Fitting a minibinder to a bacterial response regulator

The site on this bacterial response regulator poses a problem of mixed chemistry. Aromatic and aliphatic side chains lie among charged and polar ones, so a binder has to cover the oily parts while leaving the charges with water or a suitable partner.

The target sequence: MTTIKNPTICVVDDDEIYQFVIKSQLESRKLARKILMFSDGELAIDFFKTVVDNADELPDLVLLDLNMPIMDGWEFLDEFIMLKPKLPKKVTIYVVTSSINQTDIDRAKRISEVTDYIVKPINEETLMDMLLKLS

The starting minibinder, of 74 residues: SLGMSKEELREFFEKVIRIYREYGAKNFFSKLSEEDQKILLRAINISFEHGSDNLIDILRGENIEESVDFFLEQ

Computed backbone of the complex, before any changes:
Amino acid sequence: MTTIKNPTICVVDDDEIYQFVIKSQLESRKLARKILMFSDGELAIDFFKTVVDNADELPDLVLLDLNMPIMDGWEFLDEFIMLKPKLPKKVTIYVVTSSINQTDIDRAKRISEVTDYIVKPINEETLMDMLLKLS
Amino acid sequence: SLGMSKEELREFFEKVIRIYREYGAKNFFSKLSEEDQKILLRAINISFEHGSDNLIDILRGENIEESVDFFLEQ
């Protein structure tokens, strides 16, 4: 198993407090080469489309919330699935959300592009495991 | 460990909450003194290690005493 060193990590979440906290956690541990922050799915997918041909600009890991304004996590996933065949590298997606709704969990588990469903808060062990599994 | 008494922790978090409420998520950190920034970052790291919502709760102004007790134990 080949571990990606210094990944580009993308957080898609409208919660500004969570964004501040997760960014601080990633920076303090030097876990990412670059950290991308988007407050809704539309901003994130537009960025992916802008850099679709550039593997170095694309995230290796996406931490995706479900409940966001403008374009929610489900709508982001719909757009990502259509974009995925054009991408020059694997983009790993975890749903990371406060929702404990079993319908949401089951729906996410049926989407092959979603690696796993993680209920907030995310701890260091869980994040390190995600990073170790990047290939 | 933050190395602070219970009263010091409460006073620190109350200060952070006031500054957060005044300046907002994007600006509040830069308004803290350099020393307070370091303390807050250590608290964030402790919460991360434990998978705790305590830091997020504090910034929302919620469950302050429960959060103080958590950090006192660390």

All structures here are predictions, and each effect on binding is computed from those models rather than measured.

At the start, the binder's Phe28, Phe29, Leu40 and Ile44 gather around the target's Phe20, while its Tyr20, Ile56, Leu59 and Arg60 meet the target's Ile17. The binder's Phe48 lies near the target's Gln25 and Leu127, and its Glu49 and Arg60 form salt bridges with the target's Arg29 and Asp15, respectively. Each design is compared with the parent sequence, meaning the best so far, and every change is made in the binder.

What happens with A25H/D53W, which adds rings to a loop and to the third helix? The pair is computed to be about neutral, and the parent sequence stays. His25 keeps alanine's contact with the target's Glu16 and adds a hydrogen bond to it. Trp53 touches the target's Pro121, as aspartate does, and also reaches Lys120. These extra contacts bring no net gain, though one change could be masking the other.

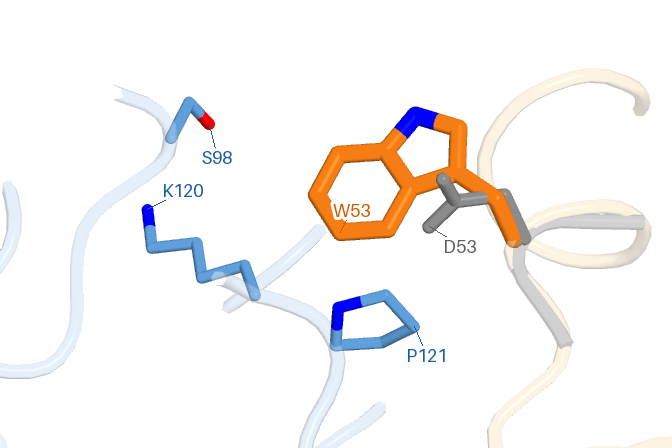
D53W beside the target's Ser98, Lys120 and Pro121, with the old side chain gray, the new one orange and target residues blue. Each close-up shows one of several predicted models, with close polar atoms joined by dashes; the text goes by what most predictions agree on, which may be fewer bonds.

How does F29I fare, trading a loop's aromatic ring for a branched chain? It is computed to be strongly unfavorable. Isoleucine still meets the target's Phe20, but probably covers that ring less well than phenylalanine does. In the binder's second helix, Ile44 loses the target's Ser24 and Glu49 loses its salt bridge to Arg29, while Asn45 and Phe48 gain contacts with the target's Gln25 and Ile122, respectively.

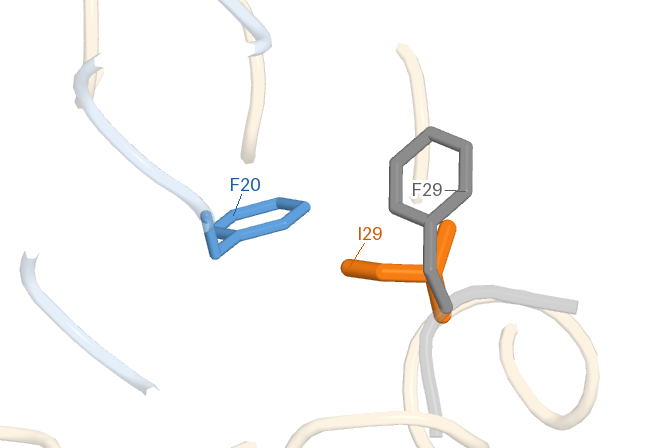
F29I next to the target's Phe20.

What does F28Y do by adding a hydroxyl to the neighboring ring? This change is computed to be highly unfavorable. Phe28 rests against the target's Phe20, but with tyrosine the complex cannot be placed reliably, so there are no new contacts to interpret. One possibility is that the hydroxyl lacks room or a partner in these oily surroundings.

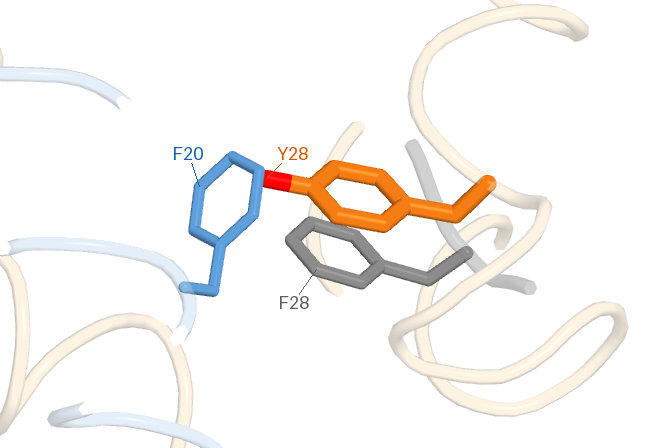
F28Y with the target's Phe20.

What follows from G51S, in the loop after the second helix? The computed effect is unfavorable. Glycine only grazes the target's Pro121, Ile122 and Asn123, whereas serine settles against Asn123. The binder's Phe48 gains the target's Ile122, but the Ile44 contact with the target's Ser24 and the Glu49 salt bridge disappear. The loop may need a backbone shape that glycine adopts more easily.

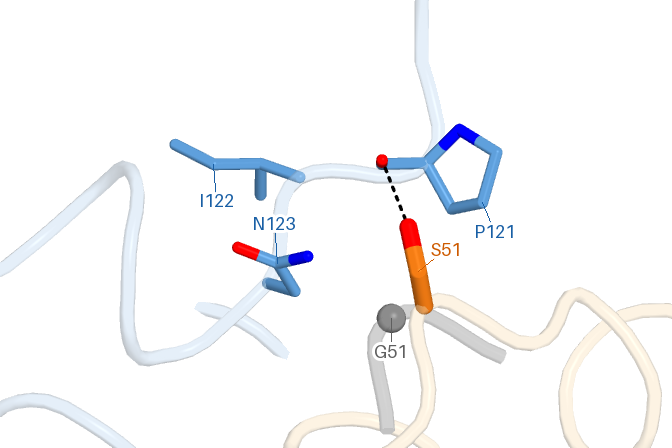
G51S near the target's Pro121, Ile122 and Asn123.

And S52T, one position along that loop? It is computed to be favorable, and this design becomes the parent sequence. Both serine and threonine just brush the target's Pro121, so the contacts do not explain the gain. Threonine's branched side chain might steady the loop.

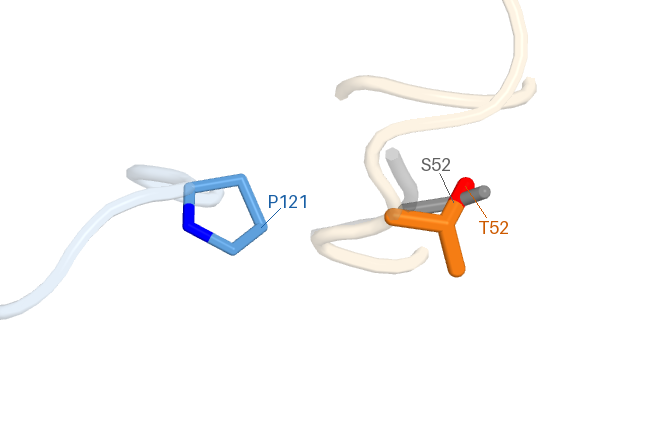
S52T beside the target's Pro121.

How does the third helix respond to R60S? The change is computed to be strongly unfavorable. Arginine pairs its charge with the target's Asp15 and lays its long chain against Ile17. Serine, short and neutral, loses the salt bridge and hardly reaches Ile17, which probably accounts for the cost. Farther off, the binder's Leu40, Ile44 and Glu49 let go of the target's Phe20, Ser24 and Arg29, respectively.

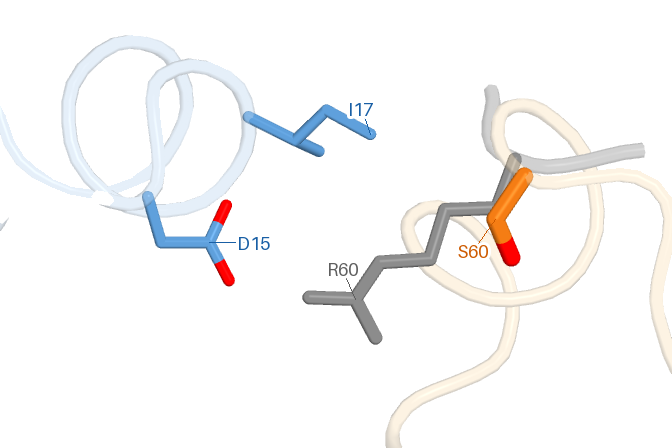
R60S with the target's Asp15 and Ile17.

What comes of H50Q, at the end of the second helix? It is computed to make little difference and is not kept. Histidine has no consistent contact with the target, and glutamine only skims the target's Asn123. This position seems to lie at the margin of the interface.

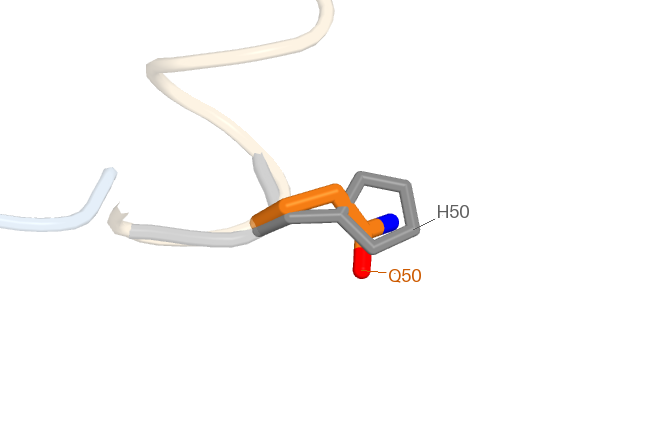
H50Q, with no target residue close enough to be drawn.

What is the effect of A25Q, a longer polar side chain in the first loop? The computed result is strongly unfavorable. Alanine simply touches the target's Glu16, while glutamine also hydrogen-bonds to that residue's backbone and reaches Phe20. Yet the same second-helix contacts vanish as with R60S. Glutamine may intrude on the cluster around the target's Phe20, which histidine in the earlier paired design does not reach.

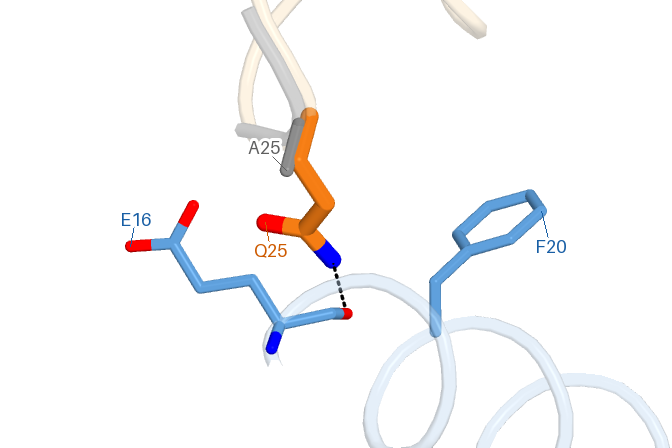
A25Q against the target's Glu16 and Phe20.

Where does T52F/L55T lead, with a larger loop residue and a smaller, more polar one in the third helix? Together the changes are computed to be very unfavorable. Thr52 lightly touches the target's Pro121 and Leu55 its Val21, but neither replacement keeps a steady contact. The binder's Leu40, Ile44 and Glu49 again lose the same partners. Either change could disturb the binder's own shape, and the cost cannot be divided between them.

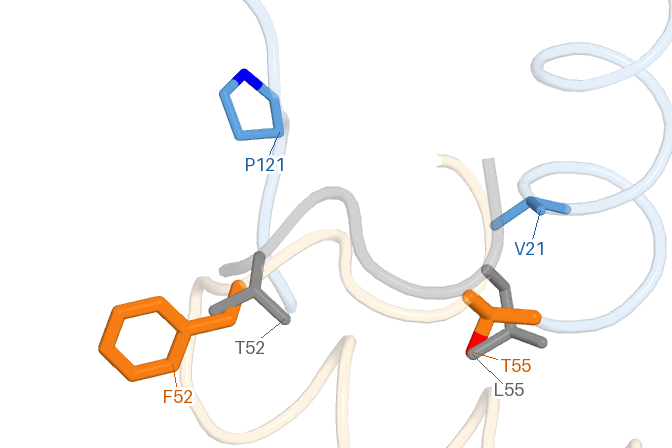
T52F/L55T with the target's Val21 and Pro121.

How does F48Q fare, putting an amide in place of the ring in the second helix? It is computed to be strongly unfavorable. Phenylalanine contacts the target's Gln25, Arg29, Asn123, Glu124 and Leu127, and its backbone hydrogen-bonds to that of Glu124. Glutamine retains only the backbone bond and the Gln25 contact. The binder's Ile44 also loses the target's Ser24 and Gln25, and its Asn45 loses a hydrogen bond to Arg29. A flexible polar chain apparently cannot fill this pocket as the ring does.

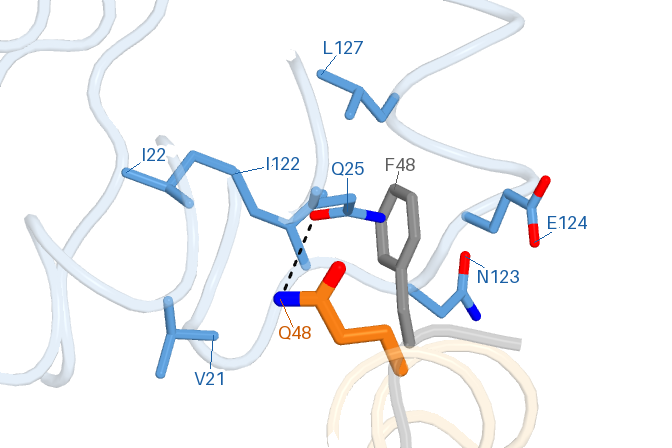
F48Q among the target's Val21, Ile22, Gln25, Ile122, Asn123, Glu124 and Leu127.

What about E49D, which keeps the charge on a shorter side chain? This design is computed to be unfavorable. Aspartate preserves the salt bridge to the target's Arg29 and escapes glutamate's close approach to the like-charged Glu124. However, the binder's Phe48 loses its backbone bond to Glu124 while gaining the target's Ile22, and Leu40 and Ile44 lose the target's Phe20 and Ser24. Making the bridge with a shorter reach may pull the helix out of position.

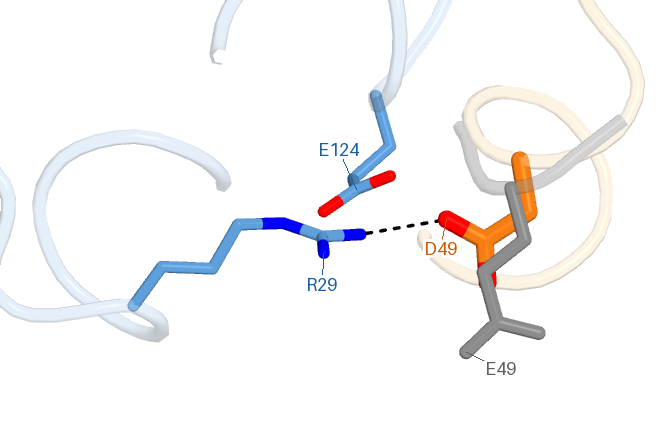
E49D with the target's Arg29 and Glu124.

What does the larger ring of F48W do? Its computed effect is highly unfavorable. Tryptophan adds contacts with the target's Ile22 and Ile122, but gives up Arg29 and the backbone bond to Glu124. The Leu40, Ile44 and Glu49 contacts lost with R60S go too. Taken with F48Q, this suggests a pocket that wants a nonpolar ring of phenylalanine's size.

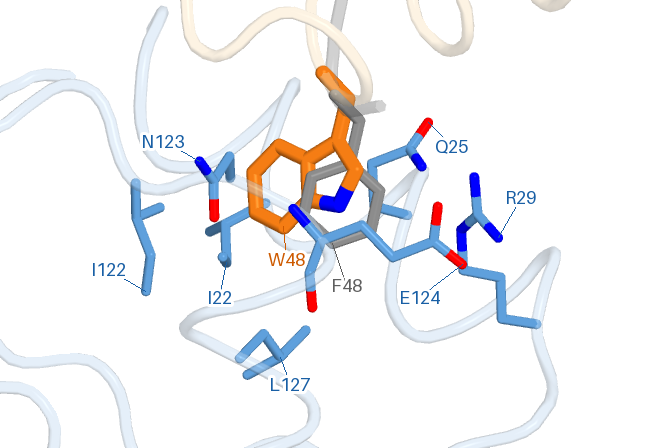
F48W among the target's Ile22, Gln25, Arg29, Ile122, Asn123, Glu124 and Leu127.

How is L59I, a swap of isomers in the third helix, received? It is computed to be unfavorable. Leucine spans the target's Ile17 and Phe20, while isoleucine, branching nearer the backbone, meets only Ile17. Side-chain shape therefore seems to matter here. The familiar second-helix losses recur, and since such different changes produce them, they probably reflect a general shift in the modelled fit.

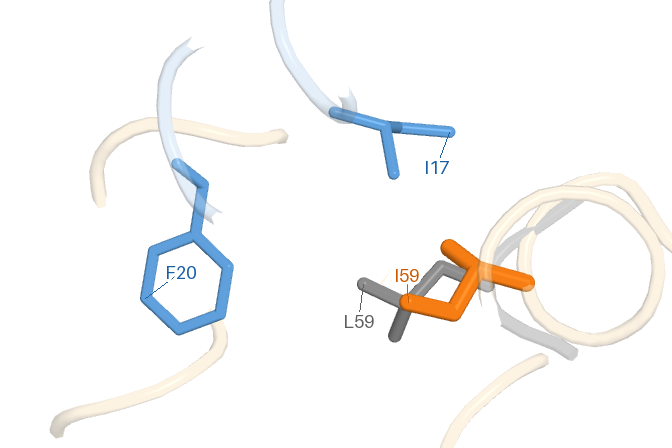
L59I beside the target's Ile17 and Phe20.

What results from R60Y? The change is computed to be unfavorable, though less so than R60S. Tyrosine keeps the contact with the target's Ile17 and replaces the salt bridge to Asp15 with a hydrogen bond. The order of arginine, tyrosine and serine suggests that reach and positive charge both contribute.

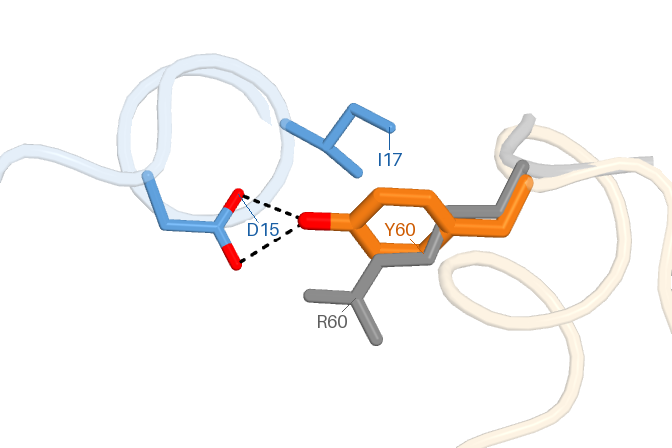
R60Y with the target's Asp15 and Ile17.

How does D53N fare, turning an acid into an amide? It is computed to be favorable and joins S52T in the parent sequence. Both side chains lie against the target's Pro121, so the contacts offer no explanation. A neutral group of the same size may be cheaper to shield from water. Tryptophan also removes the charge without a gain, but it is much larger and comes paired with A25H.

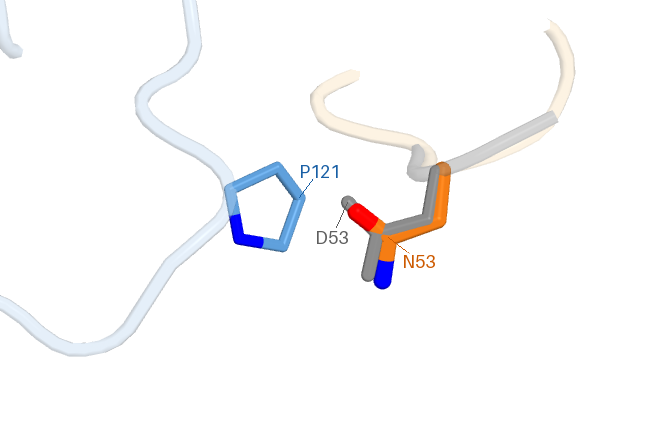
D53N against the target's Pro121.

What happens with T52S, which restores the loop's original serine? The reversal is computed to be unfavorable, so threonine stays. Either residue makes only a glancing contact with the target's Pro121. The cause remains unclear, but the preference for threonine holds with either aspartate or asparagine next door.

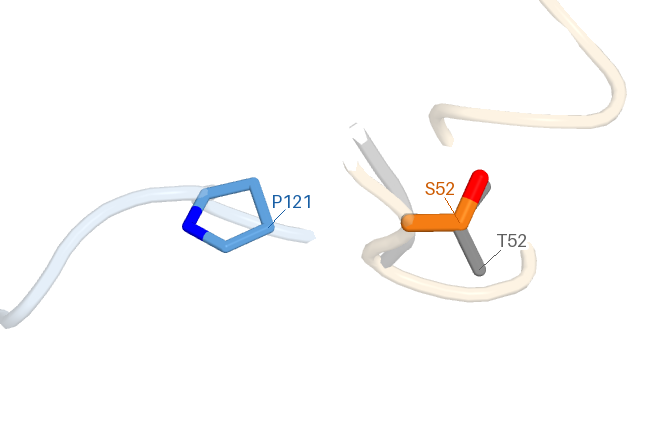
T52S near the target's Pro121.

What does N45D/I56E do, adding an acid to both the second and third helices? The pair is computed to be favorable and is carried forward. In the parent sequence Asn45 hydrogen-bonds to the target's Ser28, whereas Asp45 forms a salt bridge with Arg29. Glu56 keeps isoleucine's contacts with the target's Ile17 and Val21, presumably through its methylene groups. The new bridge is a plausible source of the gain, but neither change is tested alone.

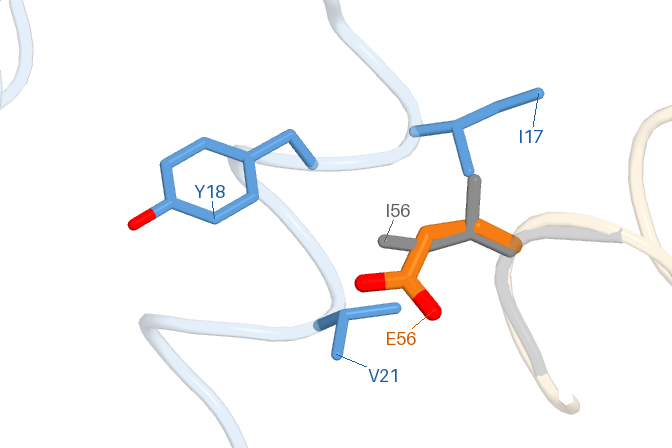
I56E with the target's Ile17, Tyr18 and Val21.

The best design overall carries N45D/S52T/D53N/I56E. It is computed to be far more favorable than the start, with a confidently predicted interface.

Its sequence: SLGMSKEELREFFEKVIRIYREYGAKNFFSKLSEEDQKILLRAIDISFEHGTNNLEDILRGENIEESVDFFLEQ

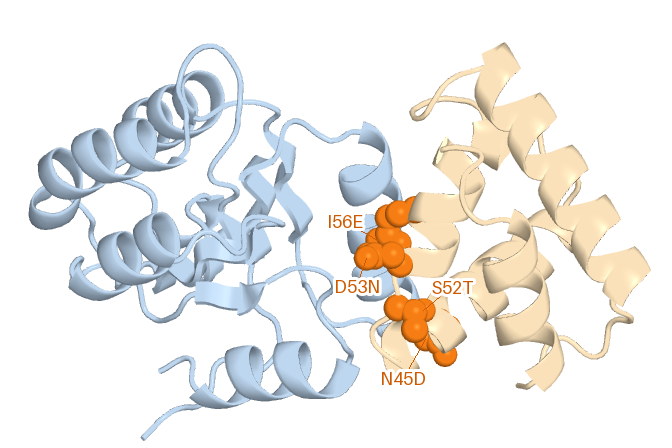
The whole final complex, with the target pale blue, the binder pale orange and the side chains that differ from the start as orange spheres.

The predictions favor a binder that surrounds the target's Phe20 with well-fitted nonpolar side chains: phenylalanine at 28 and 29 and leucine at 59, alongside the untested Leu40 and Ile44. They also favor phenylalanine at binder position 48, lying between the target's Gln25 and Leu127 with its backbone bonded to Glu124. Around these, the preferred charges are arginine at 60 for the target's Asp15 and glutamate at 49 for its Arg29. Asp45, also facing Arg29, and Glu56, over the target's Ile17 and Val21, are supported only as a pair.

Near the target's Pro121, the models prefer compact binder residues: Gly51, Thr52 and Asn53. They argue against altering the binder's rings at 28, 29 and 48 even conservatively, shortening its salt-bridging side chains, or placing glutamine at 25. An added contact is not enough to predict tighter binding when established ones are lost in exchange.